# Mutating a nanobody against a PaaI family thioesterase

The target is a PaaI family thioesterase from Blastococcus sp. CT_GayMR20.

Target sequence: MALVRAIRDEQAEPPSGIRTLGLDRTHRWLRSVEPGRVLLDWLVDDAYLNLEGAVICSWIAALGDQALFFAASTLCADGEGTRMAQFDVRLLENITGGSVAVEARVLRRVEDRLHCECSFTVDGDLKALMIATIDVVPA

Starting nanobody, numbered sequentially rather than by an antibody scheme: QVQLVESGGGLVQPGRSLRLSCAASGYTVSDYANAWYRQAPGKQRELVASILAMGSTWYADSVKGRFTISRDNGKNTVYLQMNSLKPEDTAVYYCNVLFTDYWGQGTQVTVSS

Folding the sequences together gives this model.
Amino acid sequence: MALVRAIRDEQAEPPSGIRTLGLDRTHRWLRSVEPGRVLLDWLVDDAYLNLEGAVICSWIAALGDQALFFAASTLCADGEGTRMAQFDVRLLENITGGSVAVEARVLRRVEDRLHCECSFTVDGDLKALMIATIDVVPA
Amino acid sequence: QVQLVESGGGLVQPGRSLRLSCAASGYTVSDYANAWYRQAPGKQRELVASILAMGSTWYADSVKGRFTISRDNGKNTVYLQMNSLKPEDTAVYYCNVLFTDYWGQGTQVTVSS
């Protein structure tokens, strides 16, 4: 919780992947942080589009991976870290521009495994979804 | 054991409504993304609607505004309300837990005058 809130408030360095994804181009890109839940804003840039003007699916997966890392980290105790174990992405509609709201949520924990969901919306319209399992491991 | 049992299909006239039900056992419907697919004769199975564990919904363009996916967590059941039915909606409808091989047996919907 404290680390993720410090990143939101620009009081701690975010993971280097934030710059690679261009999330730092948006003021308050880490919009909200709650236990087991984060909301990111991602502004689409031409650098992430295929030749047909749609966001390449691997960038969607990278966004989800990062958002889920933050959501899972809010539930970790001192001395705990996280490791992505598995994810699946369903691409429902192309994303061609605008701001993508990326909402990551830990749905439940079974022992040291977190079961997670991530949604990708543009103007309230669901464009993609991701499900994942994340292991809680010693840091 | 995960089981999905569809019901509520039938023969109806164009413009009428049907509600499909998917009774689930072996898992909690609110913990997973659930979906309805359909398959018309000679066509590939297509995703019609989905509802995420967090409650967000998605619809294929061909049904948007006419179909509504929902769930009743107390009955552990997923629904597809189908309004303003068209002959093009004729298909076998399947419920599914997204990203899994858990499928129902299917229920036939036929829209014919």

All structures and changes in binding described here are computed, and none has been confirmed by measurement.

## Y32L

The first candidate changes the binder's Tyr32, a CDR1 residue that lies against the target's Arg108 and hydrogen-bonds to it. The predicted outcome of Y32L is a decline in binding.

No reliable binding mode emerges. Leucine lacks both the hydroxyl and the flat ring, and may make a poor neighbor for arginine in this setting. The starting design remains the parent sequence, from which the next candidate is made.

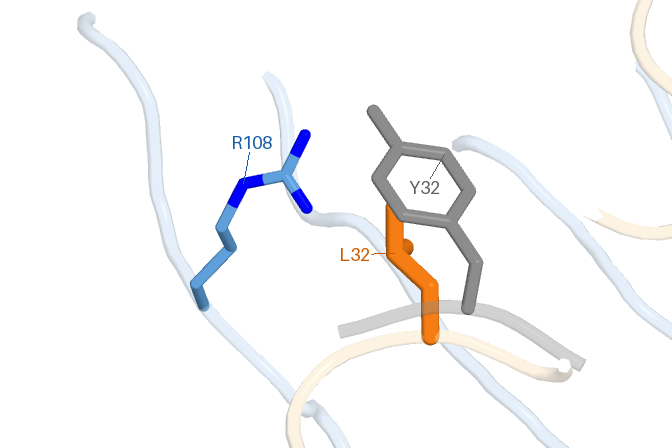
Y32L beside target Arg108, with the old side chain in gray, the new one in orange and the target in blue. Throughout, dashed lines are the polar contacts of just the one model drawn; only those that persist from model to model count as bonds in the text.

## Y32F

Y32F removes only the hydroxyl from the same tyrosine next to target Arg108. Assuming the binder acquires it, the complex is predicted to be about as stable as before.

Phe32 still rests against Arg108 without the hydrogen bond, which suggests that this bond contributes little. Elsewhere, the binder's Trp58 loses contact with target Leu126. The mutation is not kept.

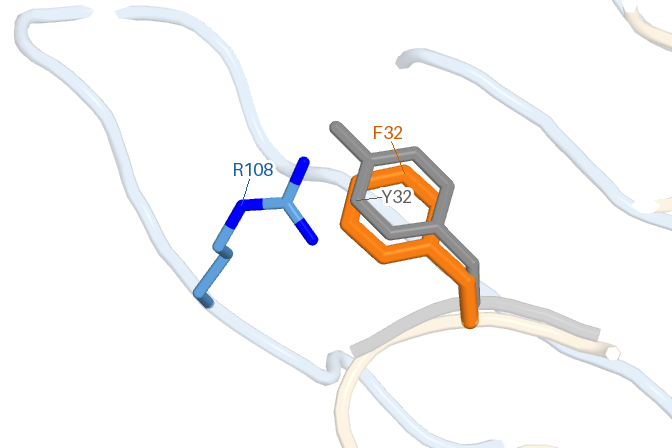
Y32F beside target Arg108.

## A53P and F99Y

In CDR2, Ala53 touches target Leu107 and makes a backbone hydrogen bond to Glu117. In CDR3, Phe99 spreads across target Asp88, Val89, Arg90, Leu129 and Ile131. Together, A53P and F99Y are predicted to reduce affinity.

The complex cannot be modelled with confidence, and both mutations are dropped. Proline constrains the backbone and has no amide hydrogen, while tyrosine brings a hydroxyl to a partly hydrophobic patch. Either could be responsible.

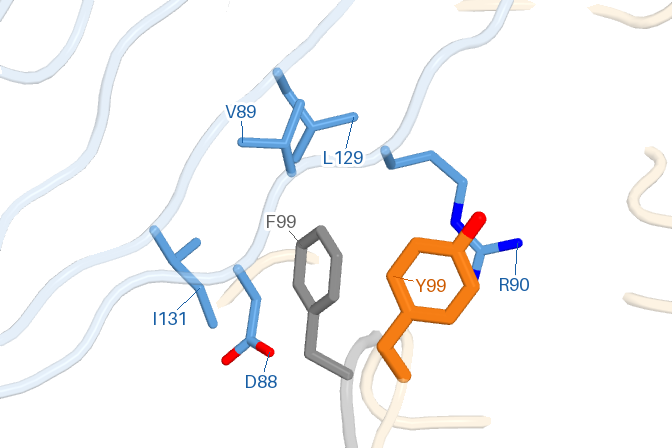
F99Y, overlaid on the parent's pose, with target Asp88, Val89, Arg90, Leu129 and Ile131.

## L52M and W58Q

Both positions are in CDR2. Leu52 contacts target Glu117, Leu126 and Leu129, while Trp58 covers target Leu92 and Leu126 and hydrogen-bonds to Glu93. With L52M and W58Q in place, predicted binding falls.

The binder's placement becomes uncertain, and the parent stands. Methionine is more flexible than leucine and glutamine offers far less nonpolar surface than tryptophan, so the pair may weaken the hold on the target's leucines.

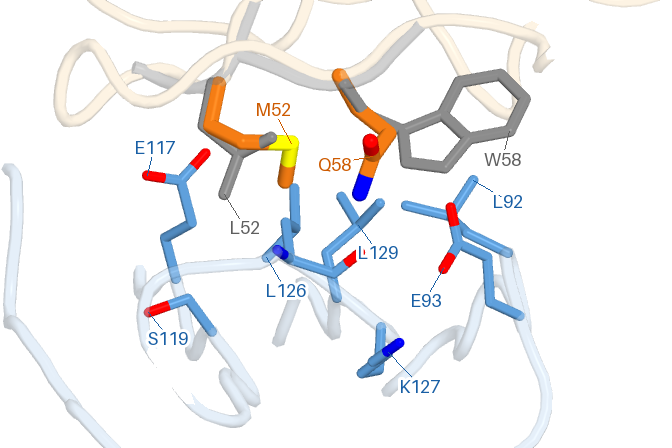
L52M and W58Q, overlaid on the parent's pose, near target Leu92, Glu93, Glu117, Leu126 and Leu129.

## Y32W and F99L

This candidate enlarges the binder's ring beside target Arg108 and removes the one spanning Asp88, Val89, Arg90, Leu129 and Ile131. With Y32W and F99L, it is expected to bind more loosely than the parent sequence.

There is no dependable pose to inspect. Tryptophan may be awkward to accommodate, or leucine may cover too little of the target. Neither is retained.

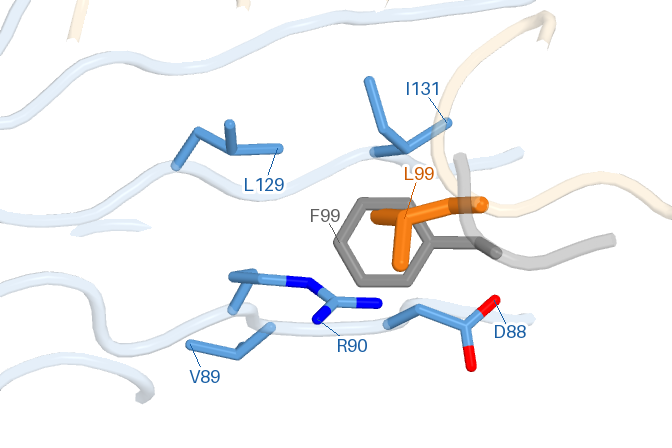
F99L with target Asp88, Val89, Arg90, Leu129 and Ile131.

## L52Y and F99Y

Here tyrosines replace Leu52 and Phe99, which touch neighboring target patches that share Leu129. The computed result of L52Y with F99Y is a decline in binding.

Again the docking is unreliable, and the parent is unchanged. A large ring at position 52 could crowd target Glu117 and Leu126, although F99Y, common to two weaker candidates now, is also a suspect.

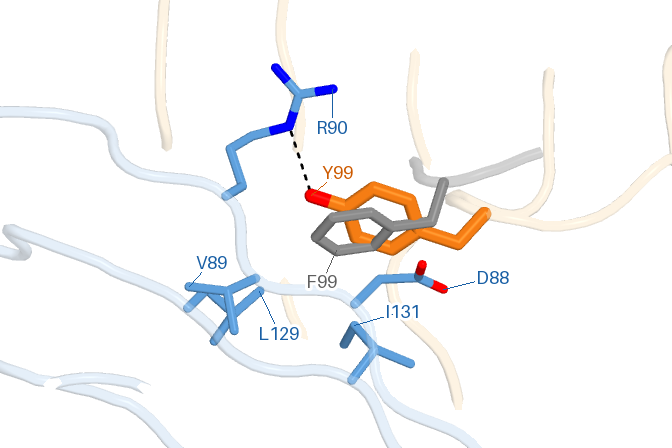
F99Y with target Asp88, Val89, Arg90, Leu129 and Ile131.

## A53N

Ala53 sets its methyl group against target Leu107 while its backbone bonds to Glu117. If the binder acquires A53N, the complex is predicted to be less stable.

The model does not settle on a convincing arrangement. This single mutation suggests that a larger, polar side chain fits poorly so close to the target's leucine. Alanine stays.

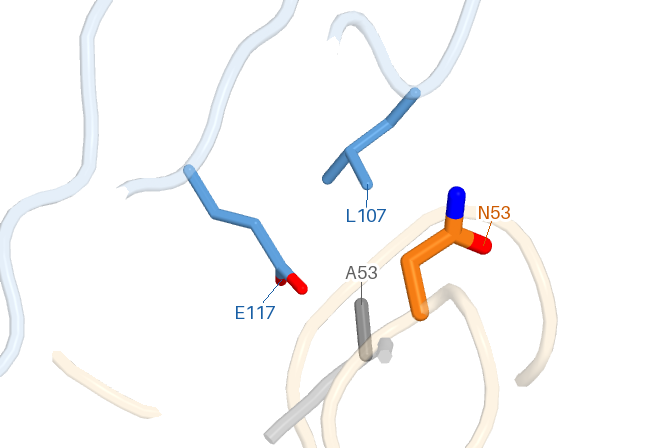
A53N near target Leu107 and Glu117.

## L98V

Leu98, just before Phe99 in CDR3, leans on target Leu129. L98V is predicted to enhance affinity by a large margin.

Val98 contacts target Ile131 instead, and over in CDR2, Met54 gains a contact with target Ser119. Valine is shorter than leucine and branches closer to the backbone, so it may let the nanobody seat itself better against the target's strands. This candidate becomes the parent sequence.

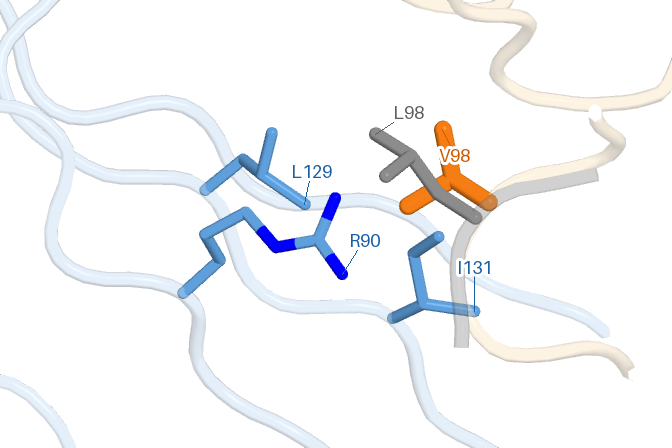
L98V with target Arg90, Leu129 and Ile131.

## L52I and F99L

In the new parent, Leu52 touches target Ser119 as well as Glu117, Leu126 and Leu129, and Phe99 keeps its earlier partners. With L52I and F99L in place, predicted binding falls steeply.

No trustworthy complex is obtained. Both replacements are hydrophobic, which suggests that shape matters at one or both sites. The parent keeps Leu52 and Phe99.

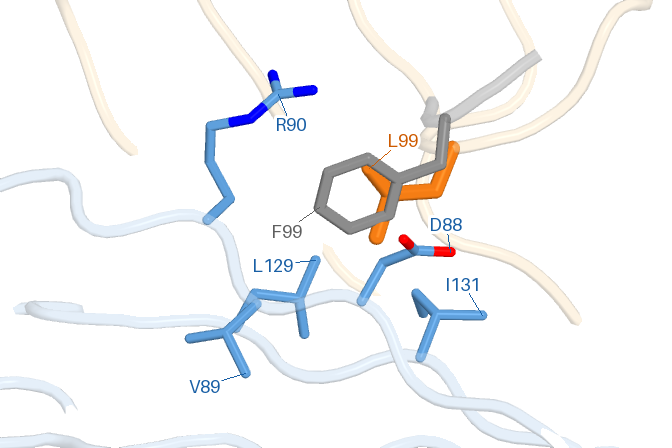
F99L with target Asp88, Val89, Arg90, Leu129 and Ile131.

## A33L and F99W

Ala33 in CDR1 only grazes target Glu117 and Ile131, the latter also a partner of Phe99. A33L and F99W enlarge both side chains, and the resulting binder is expected to be much looser than the parent sequence.

Its position on the target is unresolved, and the pair is discarded. Crowding around Ile131 is a plausible cause: a light contact need not mean there is room to grow.

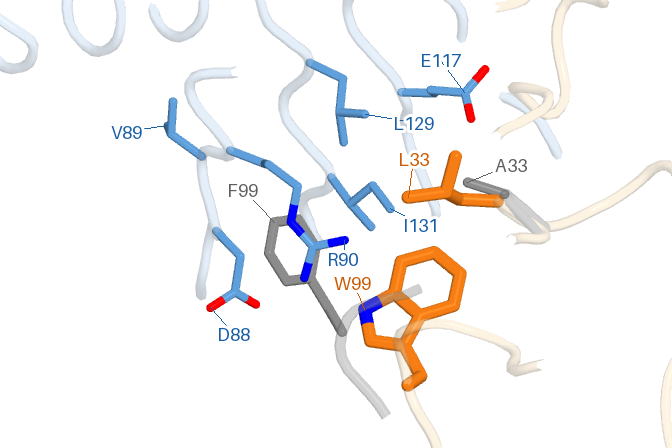
A33L and F99W, overlaid on the parent's pose, with target Asp88, Val89, Arg90, Glu117, Leu129 and Ile131.

## F99L

F99L now appears alone, removing the ring that lies over target Asp88, Val89, Arg90, Leu129 and Ile131. The predicted outcome is a large decline in binding.

The candidate has no well-defined pose, and this time one mutation accounts for it. Phenylalanine's broad face probably bridges the target's strands in a way leucine cannot. F99L could therefore explain both earlier pairs that contained it, leaving Y32W and L52I unjudged. Phe99 stays.

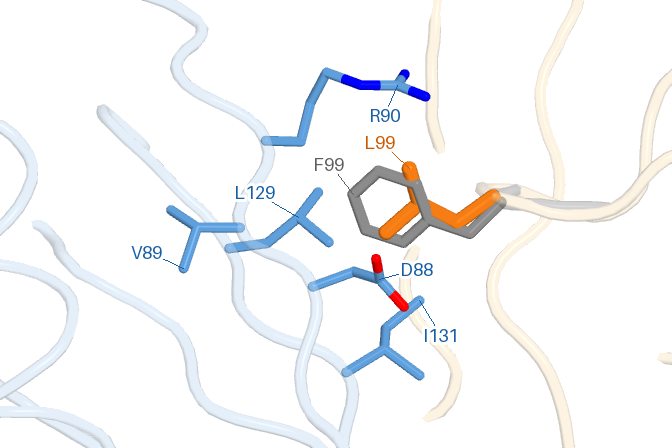
F99L on its own, with target Asp88, Val89, Arg90, Leu129 and Ile131.

## A53V and F99Y

These mutations add branching to Ala53, next to target Leu107 and Glu117, and a hydroxyl to Phe99, whose patch includes target Leu129 and Ile131. Should the binder acquire A53V and F99Y, the modelled complex is far less stable.

The binding geometry is uncertain, and neither is adopted. Valine may be too bulky so near the backbone hydrogen bond. Every candidate carrying F99Y has lost ground, but always with a second mutation, so the case against tyrosine is circumstantial.

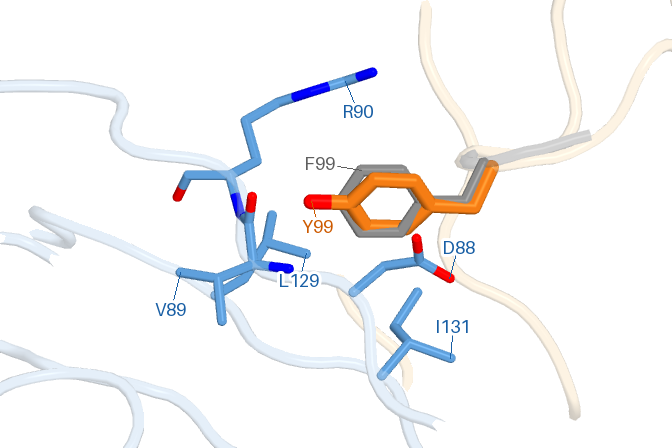
F99Y, overlaid on the parent's pose, with target Asp88, Val89, Arg90, Leu129 and Ile131.

## L52V

This candidate shortens Leu52, which reaches target Glu117, Ser119, Leu126 and Leu129. L52V is predicted to reduce affinity sharply.

No credible pose is found, and leucine is kept. The site probably needs leucine's particular reach and shape. The same substitution that helps at position 98 hurts here, so even a conservative mutation must be read in its surroundings.

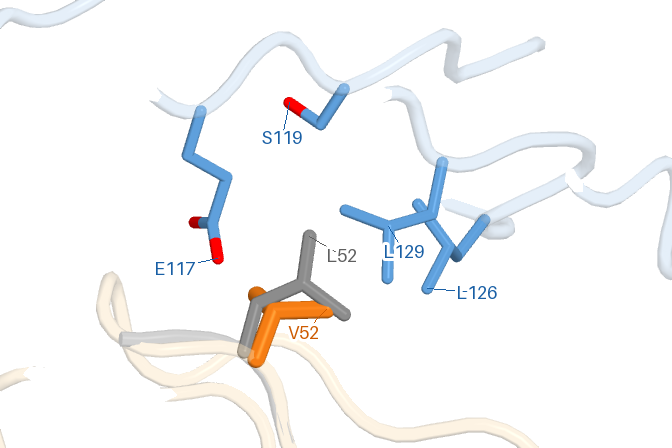
L52V with target Glu117, Ser119, Leu126 and Leu129.

## D31F and F99M

Asp31 in CDR1 makes a backbone hydrogen bond to target Arg108, and Phe99 covers the patch that includes Arg90 and Ile131. With D31F and F99M in place, computed binding drops a long way.

The interface cannot be modelled reliably. D31F removes a negative charge near arginine, and F99M trades a rigid ring for a flexible chain. Their effects cannot be separated, and both are set aside.

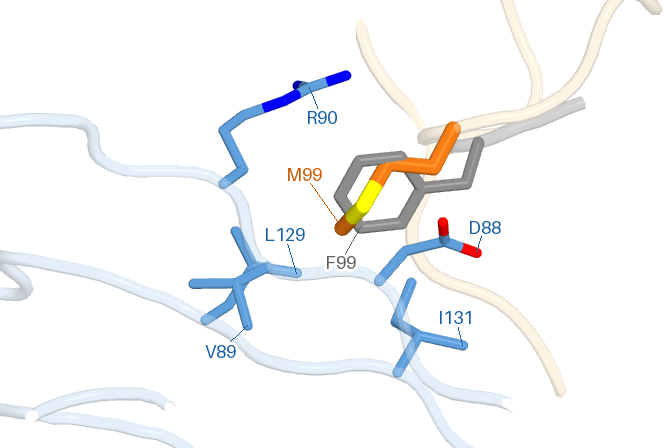
F99M with target Asp88, Val89, Arg90, Leu129 and Ile131.

## T28S and T57Q

Thr28 in CDR1 has no consistent contact with the target, and Thr57 in CDR2 only brushes target Leu126. With T28S and T57Q, the candidate is predicted to bind more tightly than the parent sequence.

Ser28 still makes no lasting contact, and Gln57 touches Leu126 just as lightly, so the contacts do not explain the gain. Both mutations are carried into the new parent.

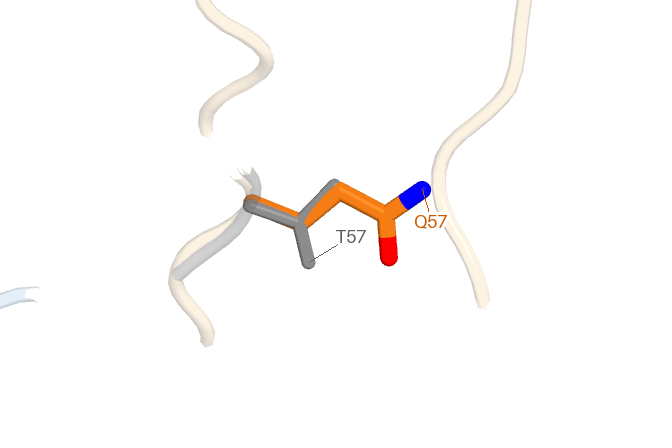
T57Q, with no target residue close enough to be drawn.

## D31N and A33S

Asp31 rests against target Arg108 and bonds to it through the backbone, while Ala33 sits at the edge of target Glu117 and Ile131. The predicted effect of D31N with A33S is a large decline in binding.

The nanobody has no clear placement, and the parent stands. Neutralizing Asp31 may remove an attraction to Arg108, or serine's hydroxyl may be unwelcome near Ile131.

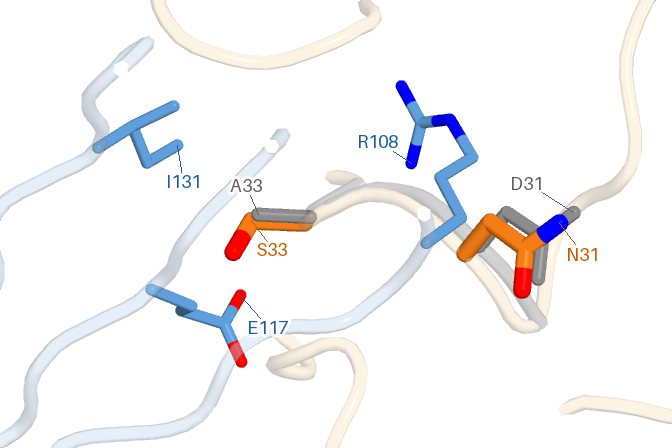
D31N and A33S, overlaid on the parent's pose, with target Arg108, Glu117 and Ile131.

## Y32Q and S56L

Tyr32 still contacts and hydrogen-bonds to target Arg108, while Ser56 in CDR2 makes only glancing contact with target Ser119 and Leu126. Assuming the binder acquires Y32Q and S56L, the complex is predicted to be more stable.

Gln32 has no persistent target contact, whereas Leu56 settles against Leu126. The added hydrophobic contact is a plausible source of the gain, but neither mutation is tested alone. A ring at position 32 is evidently dispensable in this background, so lost contact with Arg108 may not fully explain the Y32L result. Both mutations are kept.

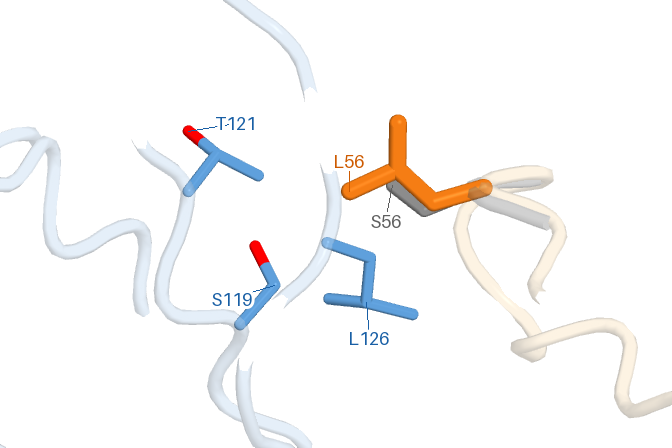
S56L with target Ser119, Thr121 and Leu126.

## The resulting design

The best design carries T28S, Y32Q, S56L, T57Q and L98V. It is predicted to bind far better than the starting nanobody, and its interface is modelled with confidence.

Final sequence: QVQLVESGGGLVQPGRSLRLSCAASGYSVSDQANAWYRQAPGKQRELVASILAMGLQWYADSVKGRFTISRDNGKNTVYLQMNSLKPEDTAVYYCNVVFTDYWGQGTQVTVSS

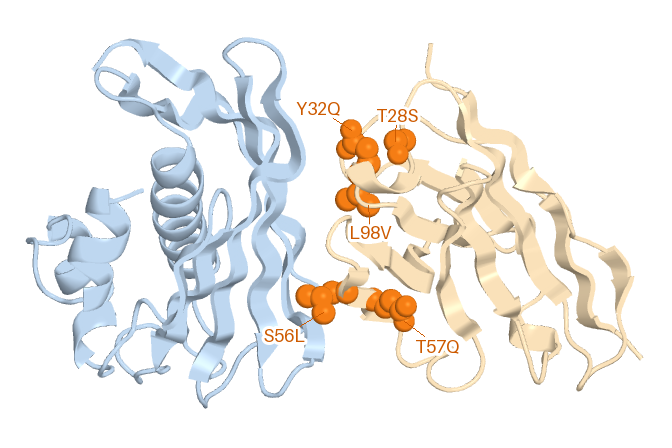
The final complex, with the target in pale blue, the binder in pale orange and the mutated side chains as orange spheres.

## What this target wants from a binder

The predictions favor closely fitted hydrophobic side chains on the target's strands. In CDR3, that means phenylalanine at 99, across target Asp88, Val89, Arg90, Leu129 and Ile131, and the compact valine at 98, against Ile131. In CDR2, they favor leucine at 52, against target Glu117, Leu126 and Leu129, and a small alanine at 53, beside Leu107. Leucine at 56 adds cover for target Leu126, though its benefit is seen only alongside Y32Q.

Other contacts persist without being tested individually. The binder's Met54 lies across target Glu103, Arg105, Glu117, Cys118 and Ser119, and joins Ala53 in backbone hydrogen bonding to Glu117. Trp58 meets the target's loop residues Leu92 and Glu93, and Asp31 touches target Arg108. From the framework, Tyr37 hydrogen-bonds to target Arg90, and Lys64 forms a salt bridge with target Glu93, despite the like charge of the binder's Asp61 nearby.

The clearest mutations to avoid, each predicted to weaken binding by itself, are F99L, L52V, A53N and Y32L. Other replacements at 52, 53 and 99, and those at 31, 33 and 58, fare poorly only as tested in pairs. Overall, the predictions favor preserving Leu52, Ala53 and Phe99 and adjusting the positions around them.